User: The target is the endoribonuclease YbeY from a Nitrospinota bacterium: MLLRKELRMEVLIKNQQKLFALDHKALRQRLDVIRKALRSEDDWFSVVFIRDEEMRELNSRYRGEGETTDVLAFPPADFFPPVSGQKEGKTFLGEVVICVDEVLRQAEAEAVDCGVLADHMLVHGLLHLKGYDHYTELEAARMSEEEKRIAFTLDREWLSRQKRENFE
The starting design is an 87-residue minibinder: SKKELKEMEKDKKIIIKKLKKEKKKAKKVIKETKNPNNRKFAENDLDQAEYVLDTVENTDDPSMVAVILSEVEKGAFDVDAELYLQE

Co-folded model of the target and the binder:
């Protein structure tokens, strides 16, 4: 059996909004930190950035709710053609969808950096794709513990990242 | 299977052709736009197209190719050069 060449794409970023210009290269670097913290180095996923209108449509279609929200997660079974789990390569975890309007509104309301907030929304969505949930107290505690652990790692990387970008 | 590998190679060709076209559009916007925000958006589009092209050209994972093709067909990588250059 020939060794399969390691896949370079660990995340597919799809930007469907012009409200805020994201640095995709920097985002991929932060997502590498998230993947390591999730113990998902052998996994890949899709991230989509959209506006309120698209998010309302998705939330209505898939959750039966007519309001916008900040993050949705779609497992591989929601894709056409169906993407199975891991077989002979990296596992496709699914897709995380982030509403940039909600990121901006929450960032302003809480006086926090949009990028930090978006990263935390990414972690929340990715944990759902990893099978975490918060329907019971036990589930919520497990998920919250992981969110806090990963957020701590991200916040340290955020500070380090900002220092490097100030020299560029 | 042989059928899966054959279909994957066809899908790769579709993806590569599309992304090379969108890459050219992004490069045109970067060169011509007078709007700094649109230049940054187009730079991100170019970077993403290059990243996905490199992946498609080097992967032998049919599931990854299928997902990328689905996103190409949805227009996820389309560069709207007309919109960028109008503003």
């Amino acid at each position: 059996m020939l060794l399969r060449k390691e896949l370079r794409m660990e995340v597919l970023i799809k930007n469907q909004q012009k409200l805020f210009a994201l640095d995709h290269k920097a985002l991929r670097q932060r997502l590498d930190v998230i993947r390591k913290a999730l113990r998902s180095e052998d996994d890949w996923f899709s991230v989509v950035f959209i506006r309120d209108e698209e998010m309302r449509e998705l939330n209505s279609r898939y959750r039966g709710e007519g309001e916008t929200t900040d993050v949705l997660a779609f497992p591989p079974a929601d894709f056409f053609p169906p993407v199975s789990g891991q077989k002979e390569g990296k596992t496709f975890l699914g897709e995380v969808v982030i509403c940039v309007d909600e990121v901006l509104r929450q960032a302003e309301a809480e006086a926090v950096d949009c990028g930090v907030l978006a990263d935390h929304m990414l972690v929340h969505g990715l944990l759902h794709l990893k099978g975490y949930d918060h329907y019971t107290e036990l589930e919520a505690a497990r998920m919250s513990e992981e969110e806090k652990r990963i957020a701590f790692t991200l916040d340290r990387e955020w500070l380090s990242r900002q220092k490097r970008e100030n020299f560029e | 299977s042989k059928k899966e590998l054959k279909e994957m190679e066809k899908d790769k060709k579709i993806i590569i052709k599309k992304l090379k076209k969108e890459k050219k559009k992004a490069k045109k916007v970067i060169k011509e736009t007078k709007n700094p925000n649109n230049r940054k958006f187009a730079e991100n589009d170019l970077d993403q197209a290059e990243y996905v092209l490199d992946t498609v050209e080097n992967t032998d994972d049919p599931s990854m190719v299928a997902v990328i093709l689905s996103e190409v067909e949805k227009g996820a990588f389309d560069v709207d050069a007309e919109l960028y250059l109008q503003e």
How does it sit?

Expert: All structures and outcomes here come from computation, not experiment. The binder's second helix runs from F41, beside target K18, F20 and A21, through Q48 and Y51, near target R28, to T55 on target M9. Its third helix sets M64 and V67 against target W44 and pairs E71 with target K14. This design is our first reference.

User: Is the binder mutation M64L a downgrade?

Expert: No, the prediction is essentially a lateral move. Leucine gives up methionine's contact with target L7 but keeps target M9 and W44, so either hydrophobic side chain seems adequate. The reference stays.

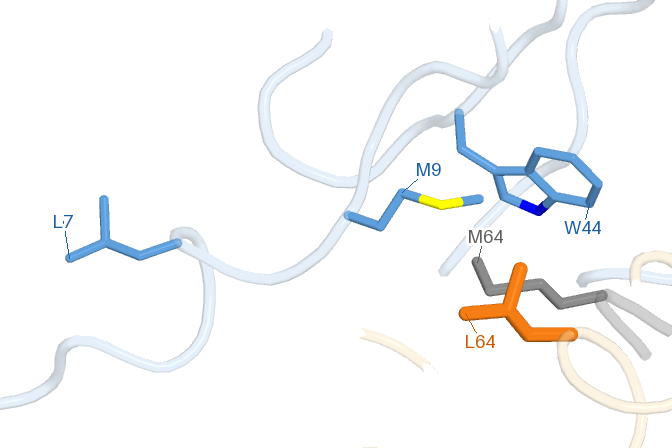
M64L beside target L7, M9 and W44, with the old side chain gray, the new one orange and target residues blue. Throughout, dashed lines are the polar contacts of just the one model drawn; the description keeps to bonds found in a majority of the models.

User: Does K40G improve binding?

Expert: No, predicted binding declines, so it is dropped. Lysine rests against target A21, which glycine hardly reaches. Binder N44 and Q48 gain contacts with target H24, but these may not repay the lost packing and glycine's tendency to loosen a helix.

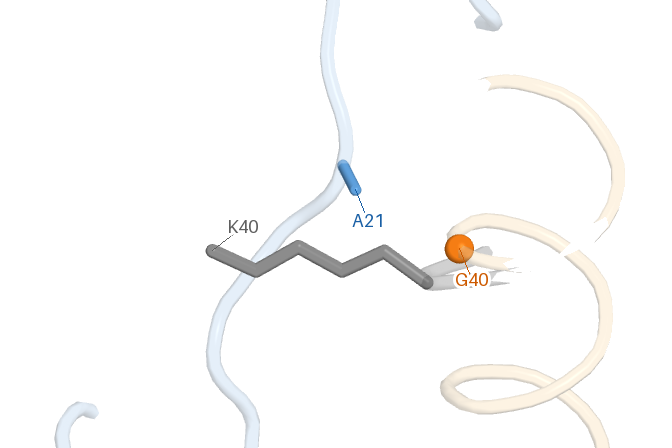
K40G with target A21.

User: Does N44G weaken or strengthen the association?

Expert: It is predicted to strengthen it. Asparagine hydrogen-bonds to the backbone of target L22 and H24, whereas glycine only grazes H24. However, binder Q48 now lies against that histidine, suggesting that the freed space lets the helix settle better. This variant becomes the reference.

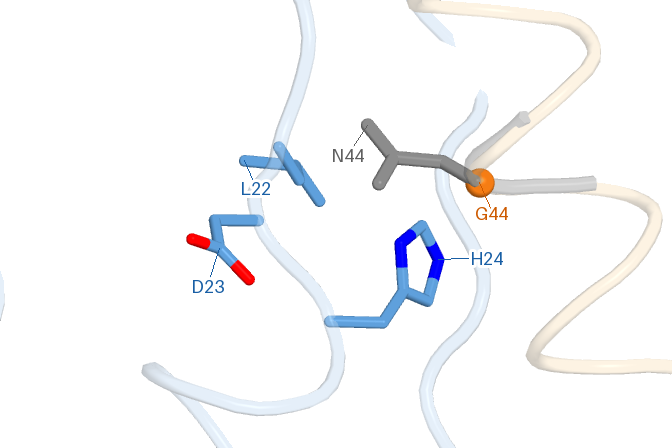
N44G with target L22, D23 and H24.

User: After D47F+E57R, does the binder hold on more or less avidly?

Expert: Less avidly, the prediction suggests. F47 trades aspartate's salt bridge to target R28 for packing against target H24, K25 and R28. Binder Y51 gains a hydrogen bond to R28 and loses one to the target R8 backbone. Position 57 has no lasting contact either way. Removing negative charge near a basic patch may hurt, but neither mutation is isolated, and neither is kept.

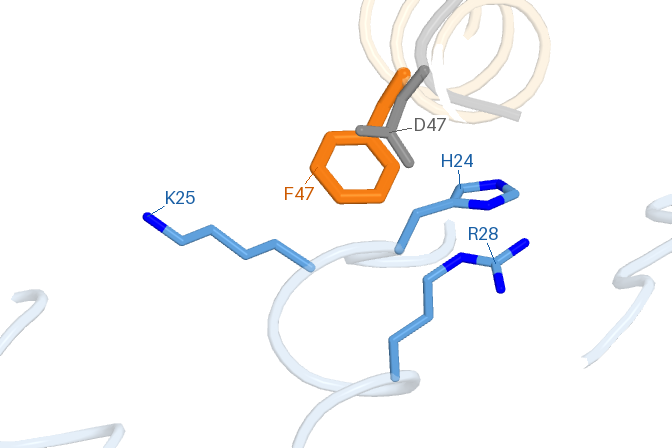
D47F with target H24, K25 and R28.

User: So if I introduce Q48E, does binding go down?

Expert: No, predicted binding goes up. Glutamate keeps glutamine's hydrogen bond to the target I13 backbone, adds one to target H24, and turns the hydrogen bond with target R28 into a salt bridge. The same reach with a complementary charge plausibly explains the gain. The reference is now N44G+Q48E.

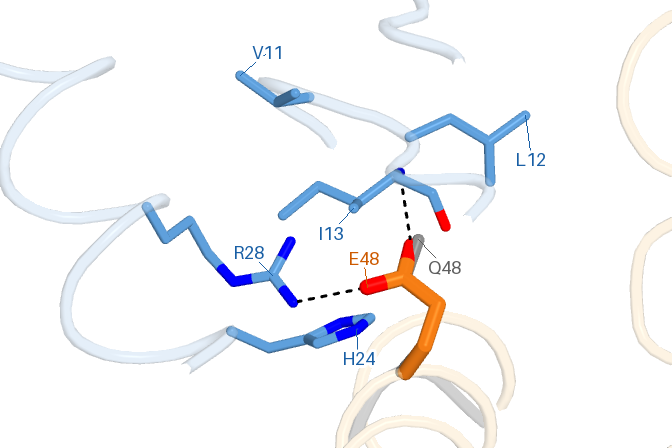
Q48E with target I13, H24 and R28.

User: Should Y51I count as a downgrade?

Expert: Yes, a large predicted downgrade, and tyrosine stays. Isoleucine still touches target M9 and R28 but cannot make tyrosine's hydrogen bond to the target E10 backbone. Binder D47 also loses its contact with target H24 and its salt bridge to R28. Hydrophobic contact alone seems insufficient here.

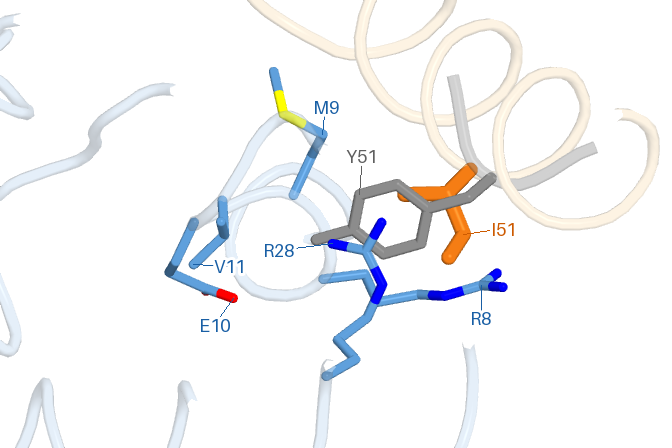
Y51I with target M9, E10 and R28.

User: Is binding improved with E48G?

Expert: No, it declines in the prediction. The hydrogen bonds to target I13 and H24 and the salt bridge to target R28 all disappear, leaving a faint touch on H24. That supports glutamate's role as a polar anchor, and it remains in the reference.

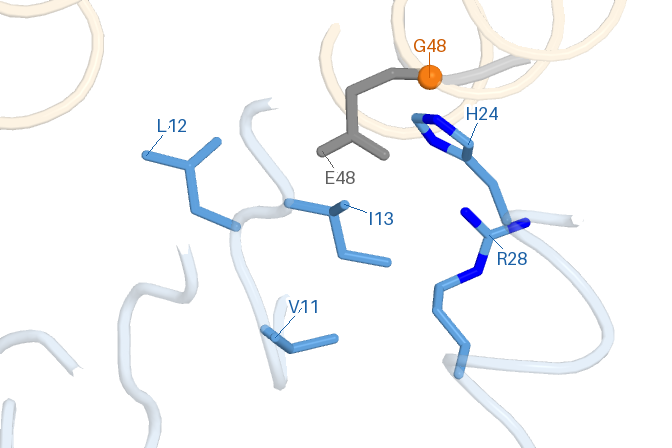
E48G with target I13, H24 and R28.

User: Does V52I+T55S weaken or strengthen the association?

Expert: It strengthens the modelled association. Position 52 moves from target M9 to target L12, a natural hydrophobic partner for the longer isoleucine, while serine keeps threonine's contact with M9. Binder Y51 gains a hydrogen bond to the target V11 backbone. The pair may fit this stretch better, though the credit cannot be divided. Both join the reference.

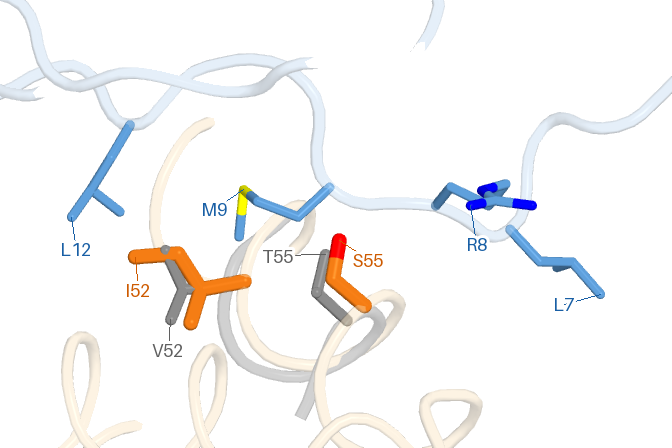
V52I+T55S with target M9 and L12.

User: Does E48D+F77R bind more or less avidly?

Expert: Far less avidly, as computed, and the pose shifts. D48 still reaches target H24 and R28 but loses glutamate's hydrogen bond to the target I13 backbone. R77 gives up phenylalanine's contact with target K14, and binder E71 and A76 stop packing there too, although E71 gains a backbone hydrogen bond. A shorter acid, a positive charge near lysine, or both could be responsible. Neither is kept.

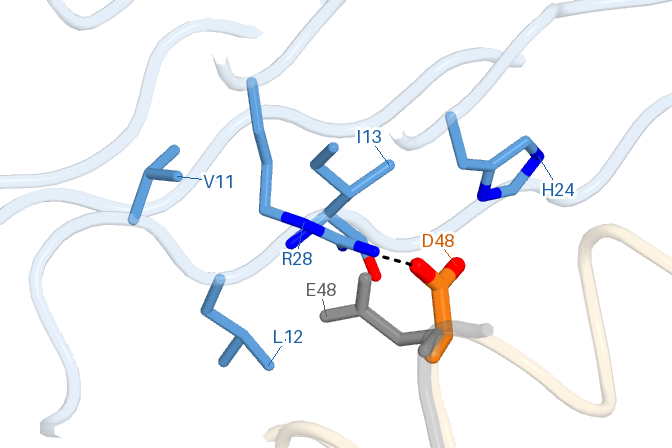
E48D with target I13, H24 and R28.

User: If I introduce S55N, does binding drop?

Expert: No, it is expected to hold steady. Asparagine keeps serine's contact with target M9 and adds a hydrogen bond to its backbone, while binder Y51 loses its bond to target V11. The two changes may cancel. Serine stays.

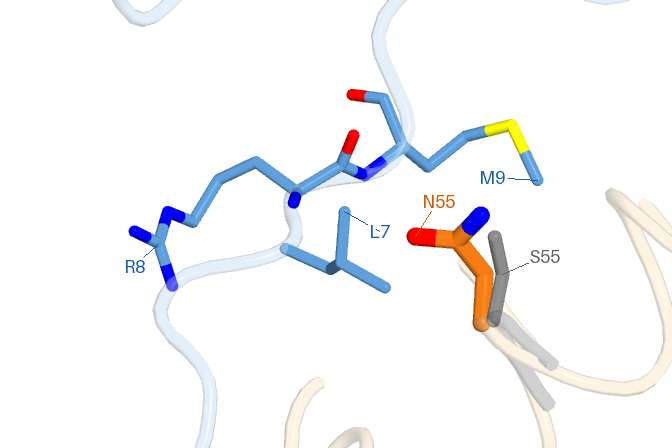
S55N with target L7, R8 and M9.

User: Would F77Y be a step down?

Expert: No, it is a sideways move in the prediction. Both rings lie against target K14, and the added hydroxyl finds no steady partner. The reference keeps phenylalanine.

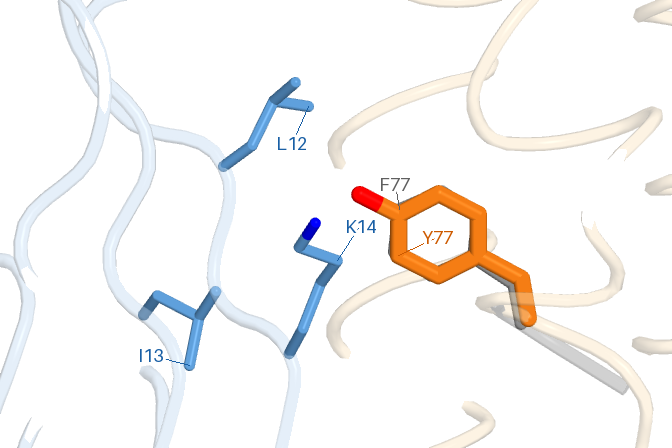
F77Y with target L12, I13 and K14.

User: Does the Y51K variant have improved binding?

Expert: No, modelled binding declines. Lysine forms a salt bridge with target E10 and still touches target R28, but loses tyrosine's contact with target M9 and its backbone hydrogen bonds to target E10 and V11. Together with Y51I, this suggests the site wants both the ring and its hydroxyl. Y51 remains.

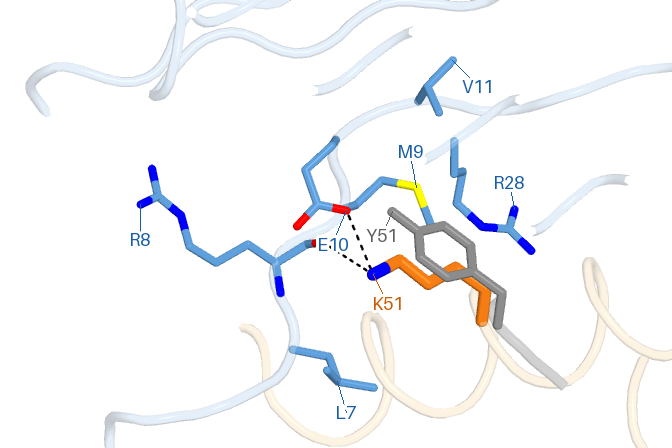
Y51K with target M9, E10, V11 and R28.

User: Does G44N+S55T strengthen or weaken the association?

Expert: It weakens the predicted association, so both reversions are discarded. N44 regains its backbone hydrogen bonds to target L22 and H24, but binder E48 loses its hold on H24. Threonine touches target M9 as serine does, and binder Y51 loses its bond to target V11. This fits the idea that asparagine keeps position 48 from the histidine, though threonine may contribute to the decline.

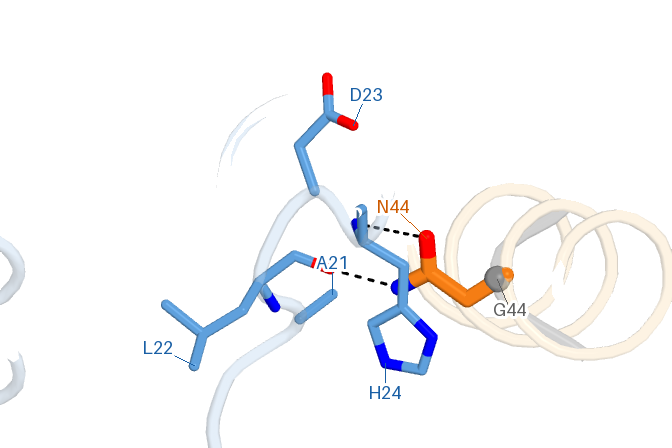
G44N with target L22, D23 and H24.

User: After D54V, is binding more or less avid?

Expert: Apparently neither; predicted binding looks unchanged. Aspartate has no lasting target contact in the reference, and valine merely brushes target L7, probably too lightly to matter. The reference stands.

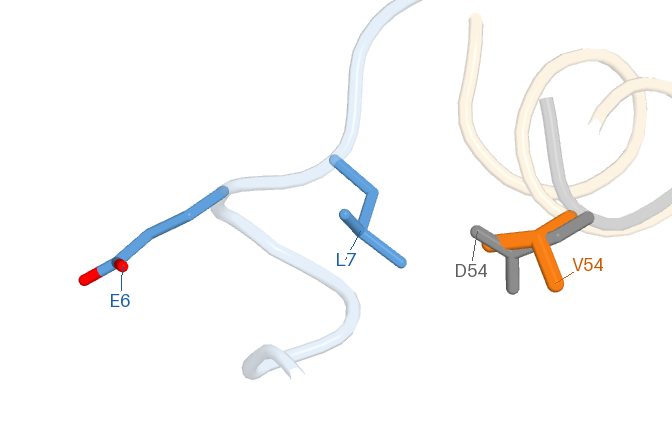
D54V with target E6 and L7.

User: And with G44K+D61S, does binding go down?

Expert: Yes, predicted binding drops sharply, and neither mutation is kept. In the reference, G44 just grazes target L22 and H24, and D61 grazes target K90. The variant cannot be placed reliably, so there are no new contacts to interpret. Lysine might crowd the space glycine leaves, but an effect of D61S cannot be excluded.

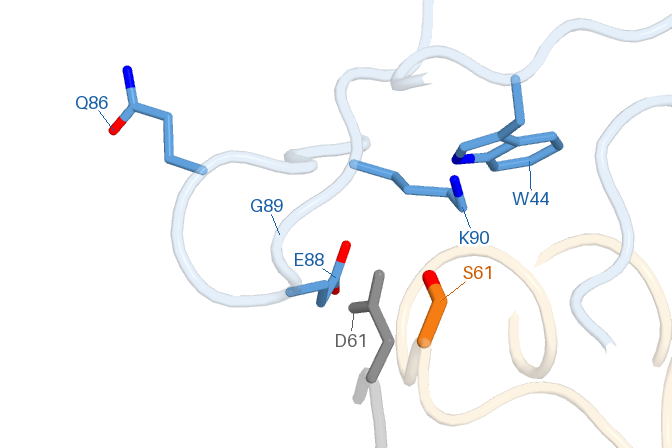
D61S with target W44, Q86 and K90.

User: Is F41H a downgrade?

Expert: No, it is computed to be about level. Histidine keeps phenylalanine's contacts with target K18 and A21, loses target F20, and hydrogen-bonds to target N15 and the K18 backbone. Polar contacts seem to make up for the lost packing. F41 stays.

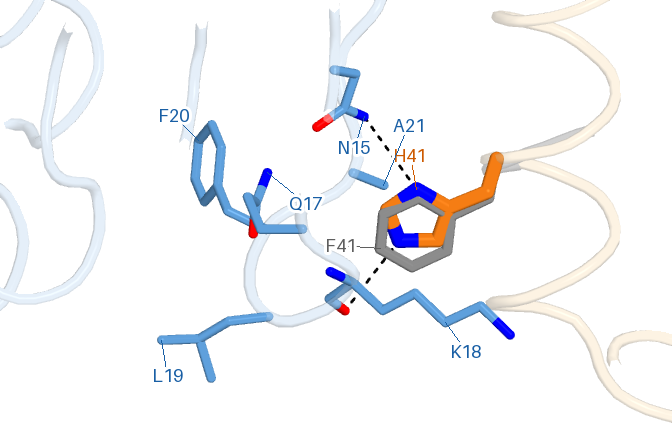
F41H with target N15, K18, F20 and A21.

User: Does N58K improve binding?

Expert: No, predicted binding is on a par. Neither asparagine nor lysine holds a steady contact with the target, which probably explains the indifference. The reference is unchanged.

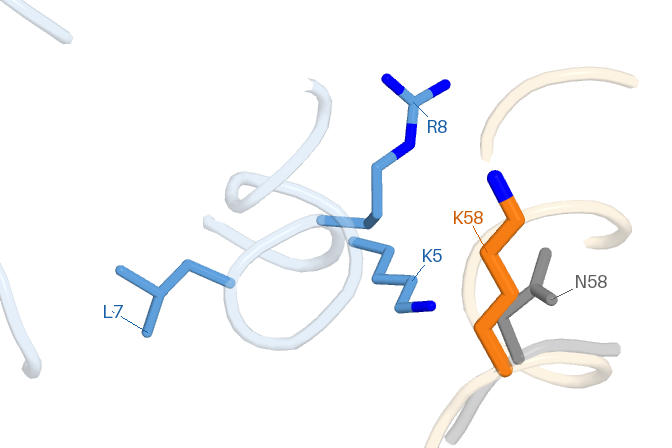
N58K with target K5, L7 and R8.

User: Which design comes out best overall?

Expert: N44G+Q48E+V52I+T55S, which has a confidently modelled interface and is predicted to bind far better than the start: SKKELKEMEKDKKIIIKKLKKEKKKAKKVIKETKNPNNRKFAEGDLDEAEYILDSVENTDDPSMVAVILSEVEKGAFDVDAELYLQE

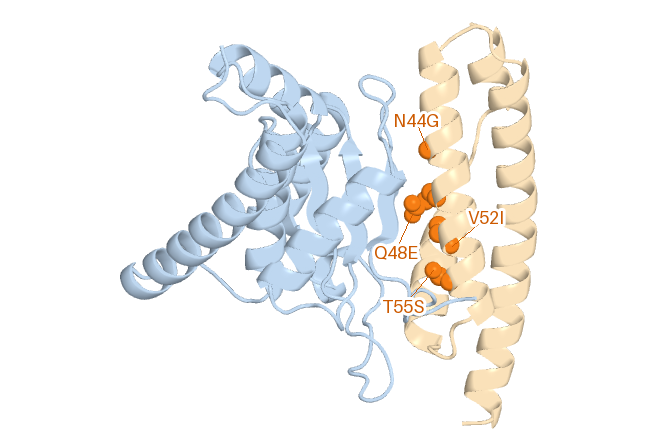
The final complex, with the target pale blue, the binder pale orange and side chains that differ from the start as orange spheres.

User: What does this target want from a binder?

Expert: The predictions favor two anchors on the second helix. Glutamate at 48 links target I13, H24 and R28, and tyrosine at 51 lies against target M9 and R28 while hydrogen-bonding to the target backbone. Around them, they favor glycine at 44, apparently to leave room beside target H24, and isoleucine at 52 paired with a small polar residue, serine or asparagine, at 55.

The supporting positions are more flexible: phenylalanine or histidine at 41, methionine or leucine at 64, and phenylalanine or tyrosine at 77. Binder V67 on target W44 and E71 on target K14 persist but are never varied, and the changes at 54 and 58 matter little.

The predictions argue against glycine at 40 or 48, isoleucine or lysine at 51, and asparagine at 44. D47F+E57R, E48D+F77R and G44K+D61S are also disfavored, though only as pairs. An extra hydrogen bond or salt bridge seems to help only when it leaves the anchoring contacts intact.